# Mutating a minibinder against a Photobacterium aminopeptidase

The target, an aminopeptidase from Photobacterium or possibly one domain of it: MDYDFSQTEINIEQGTLVVTPPLFEFDNFTVVAKVLLQRLDATLIDQEPSADLQQWLIDFEGCQLLLKAEYYTASMWLELLTLNDIESLIFIQQLLSHY

The starting design, a 94-residue minibinder: MARRRRRGSERSRRARERLLDALAEGKFEEIIAVLDFVAEEGPSEEELEEMREVAVAYLEREIETGDREKAKKEKRRAERLFERLIRKERERRQ

Co-folded model of the target and the binder:
């Protein structure tokens, strides 16, 4: 499965990286999210699903952050737990851009 | 049909010098910018491998003589970016 995550939008002030995946439905979020994690060599620590929002706590190179998806807007993004990790988010953007 | 400069020692030398300058300053953003500059100009797979070796050797020295944990992280990140750039160039040539 060859998703294109190279188109991203970063917000340094909020510590978010919006990822523009292929259109996804409620039932295939897990597949899309797992591909993204594999591409980053990141691991899933914990997940907290809800009706509106999927939220995974992940580890990227020792940095914990959130992978979020909202079904009504068909959106997916990474969100830092602390802005001190902004350099890791920027690196993630570069990894995805050069895939 | 690539319109890049031919694989010459001068372009590789300039890219290597810029890479070493960025590494000496310890600024990760400048390391990424050097890698993007190299990719934009269309370096060969061989040139990318040579630049990777230069960057790894420099960072291994920093692991021994400087901030060990920072240099280890930078080395892993440089290796990951070079691996992707080399793979992209290999696929472009096929």
């Amino acid at each position: 499965m060859d998703y294109d995550f190279s188109q991203t939008e970063i917000n340094i002030e909020q510590g978010t990286l919006v990822v523009t995946p292929p259109l996804f439905e409620f039932d295939n979020f897990t597949v899309v999210a797992k591909v993204l994690l594999q591409r980053l060599d990141a691991t899933l620590i914990d997940q907290e699903p809800s009706a509106d929002l999927q939220q995974w706590l992940i580890d990227f190179e020792g940095c914990q952050l959130l992978l979020k998806a909202e079904y009504y807007t068909a959106s997916m993004w990474l969100e830092l737990l602390t802005l001190n990790d902004i350099e890791s988010l920027i690196f993630i953007q570069q990894l995805l851009s050069h895939y | 049909m690539a319109r890049r400069r031919r694989r010459g020692s001068e372009r590789s030398r300039r890219a290597r010098e810029r890479l070493l300058d960025a590494l000496a300053e310890g600024k990760f953003e400048e390391i990424i910018a050097v890698l993007d500059f190299v990719a934009e100009e269309g370096p060969s797979e061989e040139e990318l491998e040579e630049m990777r070796e230069v960057a790894v050797a420099y960072l291994e020295r920093e692991i021994e003589t400087g901030d060990r944990e920072k240099a280890k992280k930078e080395k892993r990140r440089a290796e990951r970016l070079f691996e992707r750039l080399i793979r992209k160039e290999r696929e472009r040539r096929q």

The site on the target centred on a helix bearing Glu87, Ser88, Phe91, Gln94, Leu95 and His98, followed by Tyr99 in a loop. Beside it lay Arg39, Leu40, Asp41, Phe60 and Glu61. The binder faced this surface with helix 2, which carried Glu29, Ile32 and Asp36, and helix 4, which carried Arg77, Arg80, Leu81, Arg84 and Leu85.

Each variant was made by mutating the current lead, meaning the best binder design up to that point. All structures and outcomes here were predicted by a model, and none has been tested experimentally.

1. With Glu74Val, predicted binding moved upward relative to the starting design. Neither side chain made steady contact with the target from this helix 4 position, so the cause was unclear. Elsewhere, binder Ile32 gained packing against target Phe91, and both its backbone and binder Asp36 gained hydrogen bonds to target Gln94, suggesting an indirect effect. This variant became the current lead.

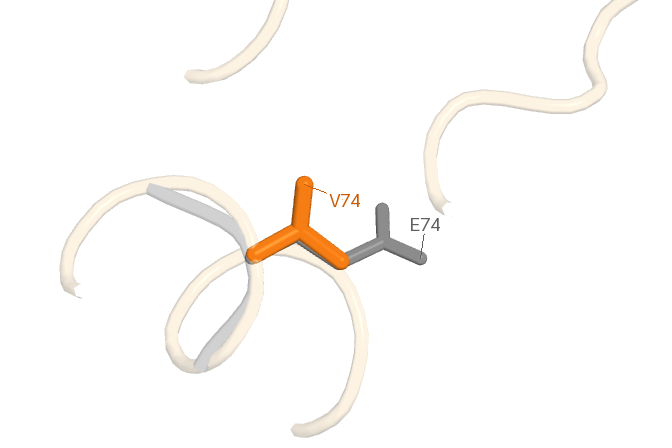
Glu74Val, with the old side chain gray and the new one orange; target residues, blue in other close-ups, are too distant to be drawn. Dashes in these pictures mark polar contacts in a single prediction; the description keeps to bonds found in a majority of the models.

2. The binder with Arg77Leu, Leu85Pro and Lys88Ile was a far weaker predicted hit than the current lead, and the model could not place it reliably. Arg77 had formed a salt bridge with target Glu61, while Leu85 had rested against target His98 and Lys88 had grazed it. Losing the bridge or putting proline into a helix could each have been responsible.

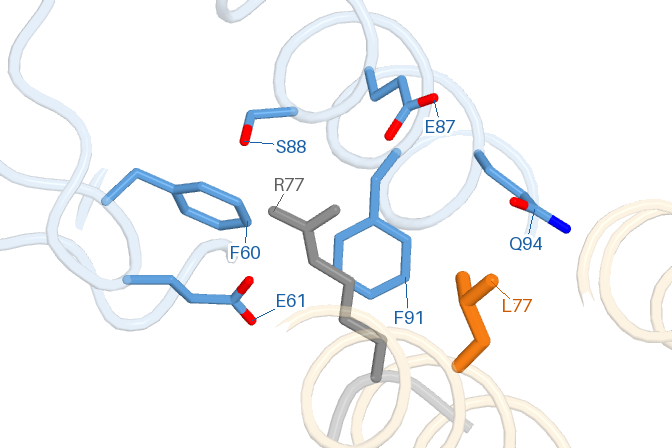
Arg77Leu, overlaid on the earlier design's pose, with target Glu61, Ser88 and Phe91.

3. When Leu81Lys was introduced into the current lead, predicted binding was greatly weakened, leaving no trustworthy pose. The leucine had nestled against target Phe91, Gln94 and Leu95. Lysine probably suited this largely hydrophobic patch poorly because burying a charge away from water is costly.

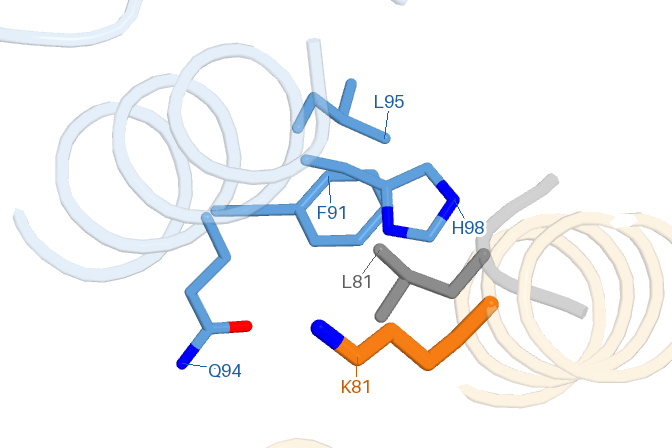
Leu81Lys beside target Phe91, Gln94, Leu95 and His98.

4. Asp36Tyr, Arg80Ala and Leu85Val together produced much looser modelled binding than the current lead, with no dependable placement. Asp36 had hydrogen-bonded to target Gln94 and His98, Arg80 had engaged target Glu61 and the Leu40 backbone, and Leu85 had leaned on His98. With both contact helices altered, no single mutation could be blamed.

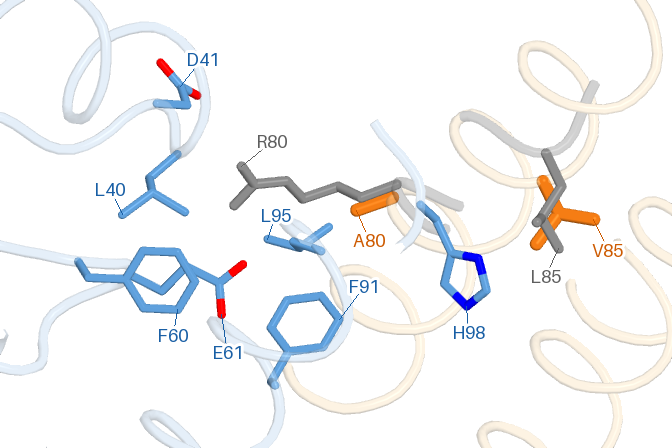
Arg80Ala and Leu85Val, overlaid on the earlier pose, with target Leu40, Glu61, Leu95 and His98.

5. The Lys88Arg variant's predicted binding paralleled that of the current lead. Lysine had only brushed the end of the target helix, whereas arginine packed against target His98 and hydrogen-bonded to it. Meanwhile, a salt bridge between binder Arg76 and target Glu61 disappeared. The new contacts brought no net benefit, and the mutation was not kept.

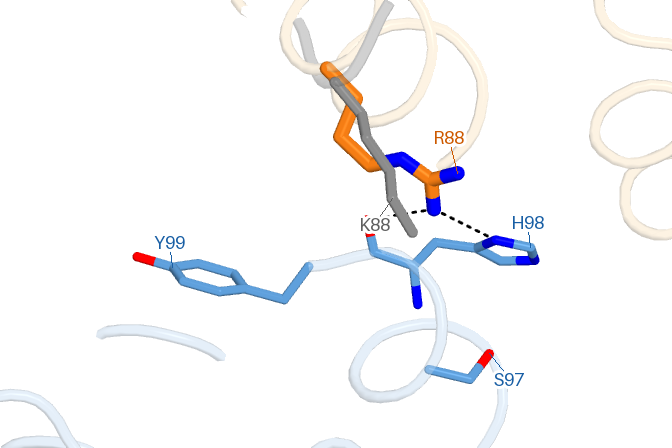
Lys88Arg near target Ser97, His98 and Tyr99.

6. After Ile32Asn, Arg80Met and Leu81Tyr, computed binding fell far below the current lead, and the pose became uncertain. Ile32 and Leu81 had both touched target Phe91; one was now polar and the other bulkier. Methionine also lacked the charge that Arg80 had offered target Glu61. Any of these changes might have contributed.

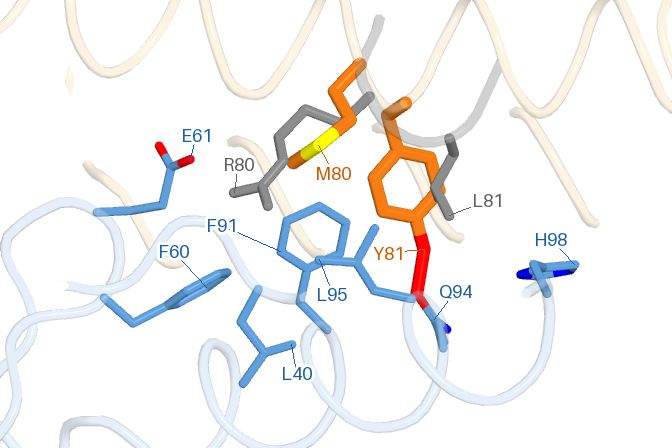
Arg80Met and Leu81Tyr with target Leu40, Glu61, Phe91 and Leu95.

7. Carrying Ala39Thr and Leu81Lys, the binder was predicted to be a much weaker hit than the current lead and had no convincing pose. Ala39, on helix 2, had scarcely reached target His98. Since Leu81Lys alone had caused a similar collapse, the charge facing the hydrophobic patch was probably explanation enough.

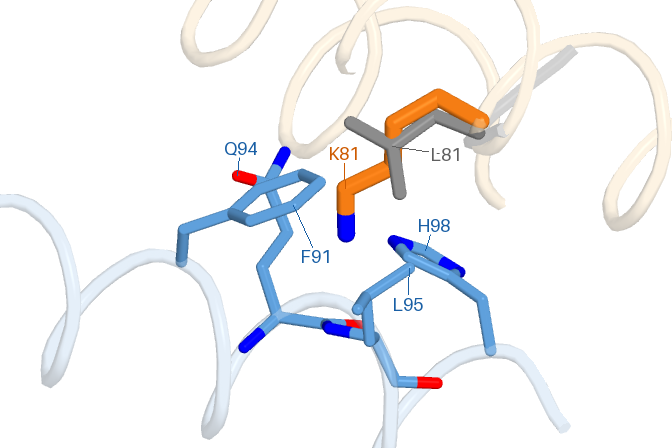
Leu81Lys, overlaid on the earlier pose, with target Phe91, Gln94, Leu95 and His98.

8. Introducing Asp36Gln into the current lead weakened predicted binding. Glutamine kept the packing and hydrogen bonding with target Gln94 but lost the bond to target His98. The binder's Ile32 backbone bond and Arg76 salt bridge went too. The shorter, charged aspartate seemed better suited to holding Gln94 and His98 at once.

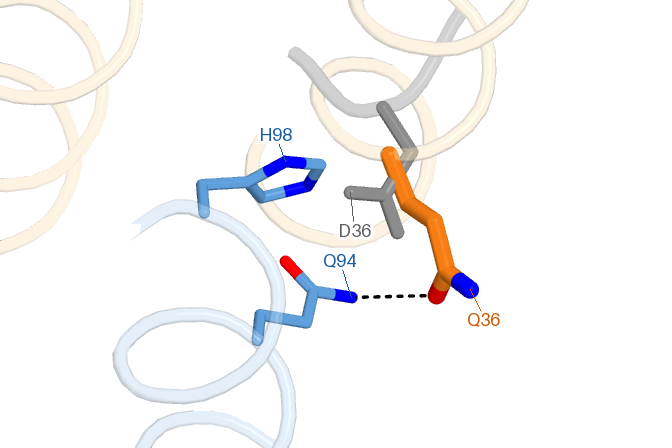
Asp36Gln facing target Gln94 and His98.

9. Compared with the current lead, Arg76Lys and Arg77Thr gave far looser predicted binding and no reliable complex. Both arginines had formed salt bridges with target Glu61. Lysine preserved the charge at 76, but threonine gave up both charge and reach at 77. Position 77 was the likelier cause, especially as variant 5 had lost the Arg76 bridge at no net cost.

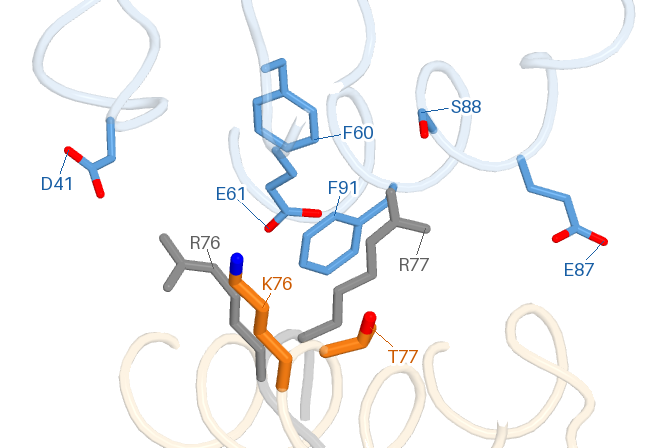
Arg76Lys and Arg77Thr, overlaid on the earlier pose, with target Glu61, Ser88 and Phe91.

10. In modelled binding, the variant with Arg80Met and Leu85Tyr underperformed the current lead. Methionine still lay against target Leu95 but made neither the salt bridge to Glu61 nor the hydrogen bond to the Leu40 backbone. Tyrosine touched target His98 as leucine had. Losing a charged, hydrogen-bonding side chain at 80 was a plausible cause, though the tyrosine could not be excluded.

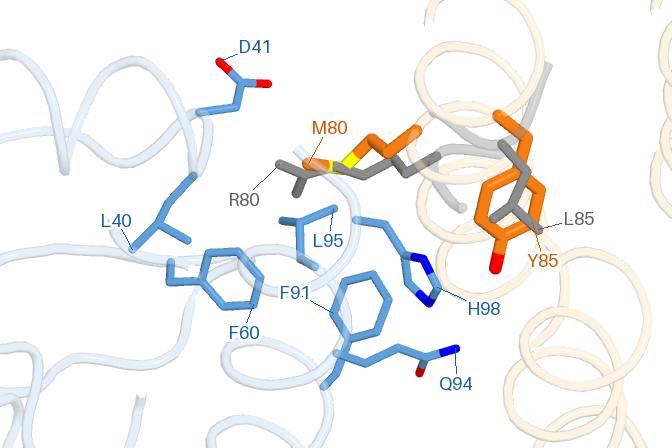
Arg80Met and Leu85Tyr with target Leu40, Leu95 and His98.

11. Per the model, Ile32Ser, Asp36Asn and Arg76Tyr sent binding sharply downward from the current lead, and the binder's position was left unresolved. Serine offered little hydrophobic surface to target Phe91, asparagine removed the negative charge beside target His98, and tyrosine could not form a salt bridge with target Glu61. Their separate effects could not be untangled.

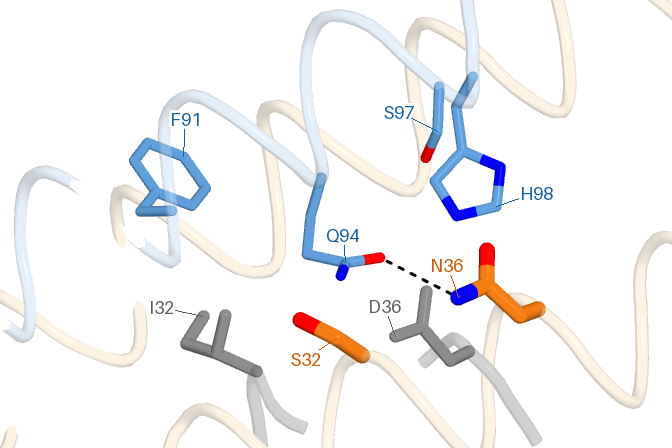
Ile32Ser and Asp36Asn near target Phe91, Gln94 and His98.

12. With Arg77Leu alone, the binder was a far weaker predicted hit than the current lead and could not be placed with confidence. Arginine had done several jobs on the target: pairing with Glu61, hydrogen-bonding to Ser88 and lying against Phe91. Leucine could supply only packing, which suggested that the long side chain's charged tip mattered. This mutation could also have accounted for variant 2 by itself.

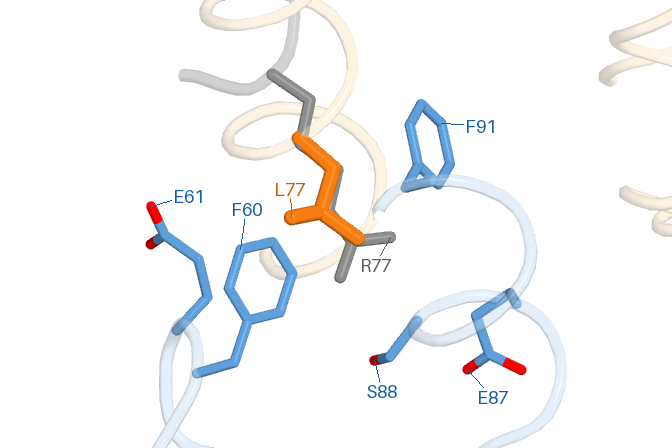
Arg77Leu among target Phe60, Glu61, Glu87, Ser88 and Phe91.

13. When Ala33Thr was added to the current lead, computed binding weakened. Both alanine and threonine only grazed target Gln94, so the contacts did not explain the drop. Threonine's lower preference for helices may have played a part by unsettling helix 2.

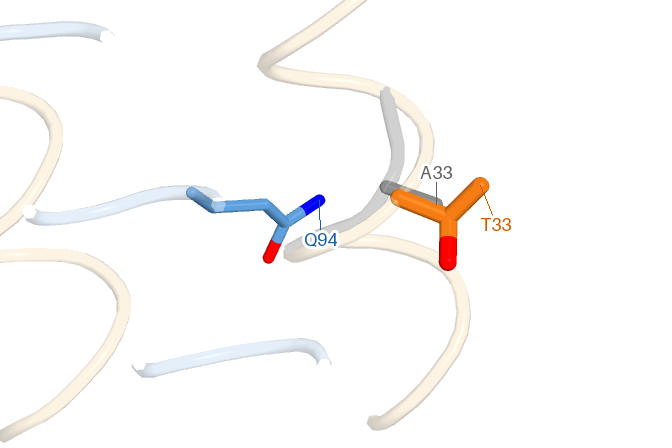
Ala33Thr next to target Gln94.

14. Glu41Gln and Arg87Lys produced much tighter predicted binding than the current lead. Position 41, on helix 2, had no steady target contact before or after, and position 87, on helix 4, lost its faint touch on target Tyr99. Binder Arg84 gained a hydrogen bond to the target His98 backbone, but binder Arg80 stopped touching target Leu95, and binder Glu29 came near the like-charged target Glu87. These mixed shifts did not explain so large a gain. Both mutations were carried forward in the new lead.

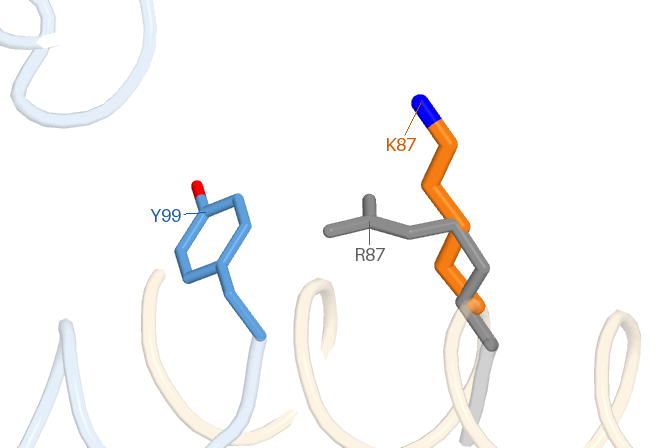
Arg87Lys near target Tyr99.

15. The variant combining Arg16Tyr, Glu29Pro and Arg84Leu outperformed the current lead in predicted binding. Position 16, on helix 1, made no steady contact either way. Proline removed the negative charge beside target Glu87, possibly easing repulsion. Leucine gave up arginine's backbone hydrogen bond but kept its packing against target Leu95, His98 and Tyr99, a surface suited to a hydrophobic partner. Binder Arg80 also regained Leu95 and bonded to the target Arg39 backbone. Credit could not be divided among the three mutations, and all passed into the new lead.

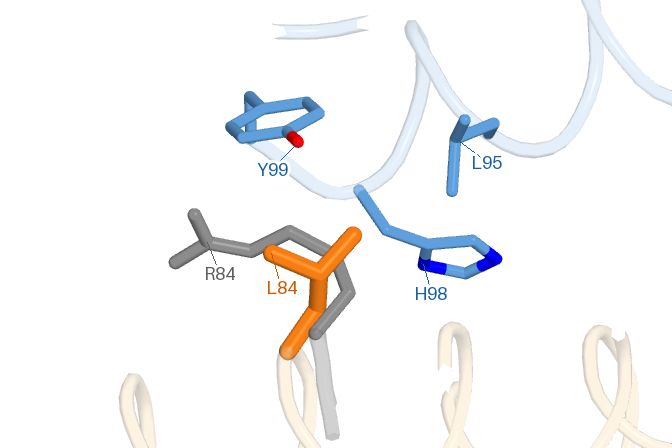
Arg84Leu against target Leu95, His98 and Tyr99.

16. Following Ile32Lys, modelled binding dropped far below the current lead. Isoleucine had rested on target Phe91 and bonded through its backbone to target Gln94, whereas lysine made no lasting contact. Binder Asp36 also lost its hold on Gln94 and His98, while binder Phe28 met target Ile90. Helix 2 appeared to have shifted, perhaps to keep the new charge in water.

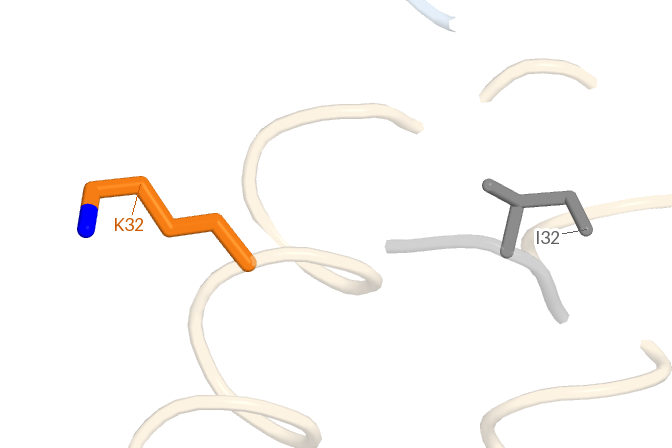
Ile32Lys, with the old binder overlaid on the new pose and no target residue near enough to draw.

17. The binder bearing Arg77Ser and Leu81Thr was a much weaker computed hit than the current lead, with no credible pose. Arg77 had reached target Glu61, Ser88 and Phe91, and Leu81 had covered Phe91, Gln94 and Leu95. Both replacements were small and polar, probably too short to rebuild those contacts.

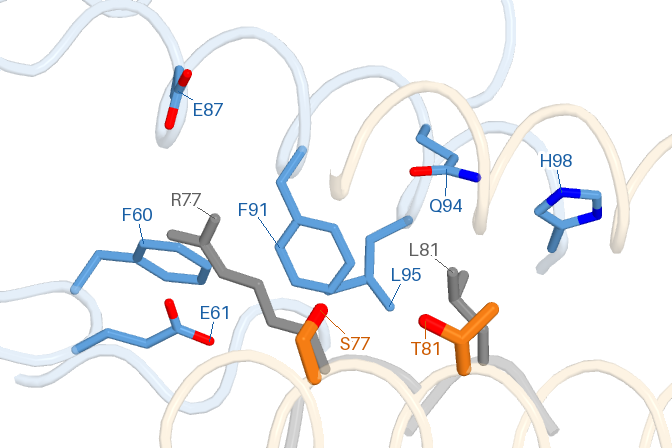
Arg77Ser and Leu81Thr, overlaid on the earlier pose, with target Glu61, Phe91, Gln94 and Leu95.

18. Putting Arg80Lys into the current lead left predicted binding essentially unchanged. Lysine traded arginine's contacts with target Arg39, Leu40, Glu61 and Leu95 for a hydrogen bond to target Tyr99. Binder Arg77 exchanged its bond to target Ser88 for a salt bridge with Glu87, and binder Leu81 and Leu84 each lost some packing. Arg80's particular contacts thus seemed replaceable, at least with another positive side chain. The lead stayed as it was.

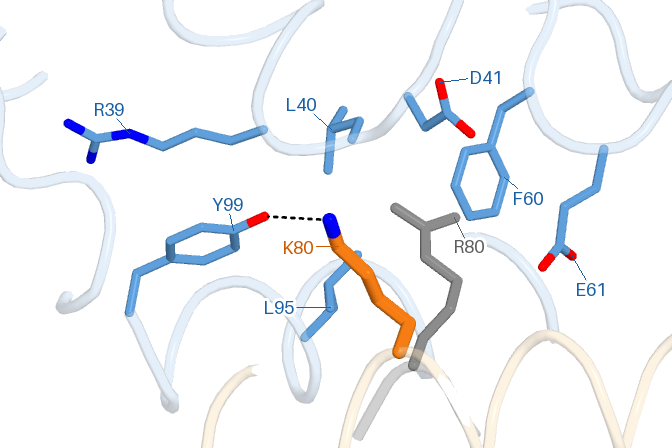
Arg80Lys with target Arg39, Leu40, Glu61, Leu95 and Tyr99.

The best design overall was variant 15, predicted to bind far better than the start and modelled with a confident interface. It carried Arg16Tyr, Glu29Pro, Glu41Gln, Glu74Val, Arg84Leu and Arg87Lys.

Its sequence: MARRRRRGSERSRRAYERLLDALAEGKFPEIIAVLDFVAEQGPSEEELEEMREVAVAYLEREIETGDREKAKKVKRRAERLFELLIKKERERRQ

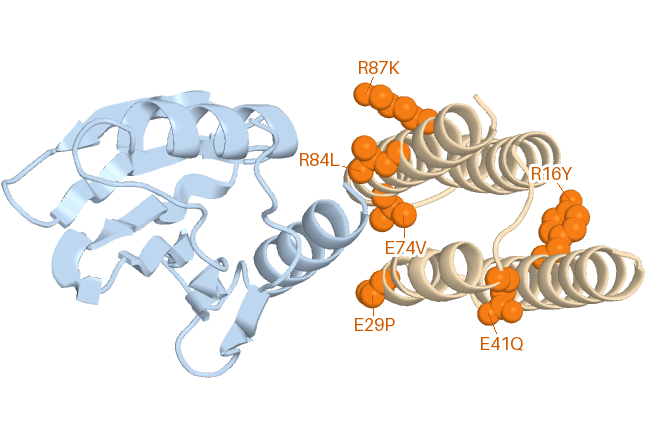
The final complex, with the target pale blue, the binder pale orange and side chains that differ from the start as orange spheres.

Against this target, the predictions favored a hydrophobic centre with polar anchors around it. At the centre, binder Ile32 and Leu81 supplied aliphatic side chains for target Phe91, and Leu81 also covered Leu95. Binder Leu84 and Leu85 extended the packing toward target His98 and Tyr99. The preferred anchors were arginine at binder position 77, reaching target Glu61 and Ser88, and aspartate at 36, holding target Gln94 and His98. Position 80 did about equally well with arginine or lysine.

The predictions argued against lysine at binder positions 32 or 81, a short or uncharged residue at 77, glutamine at 36 and threonine at 33. Extra hydrogen bonds from position 88 earned nothing overall. Every predicted gain left Ile32, Asp36, Arg77, Arg80 and Leu81 in place and included replacing a glutamate at or beyond the edge of the interface. Less negative charge may therefore suit this site, with its Asp41, Glu61 and Glu87, although only Glu74Val tested such a change alone.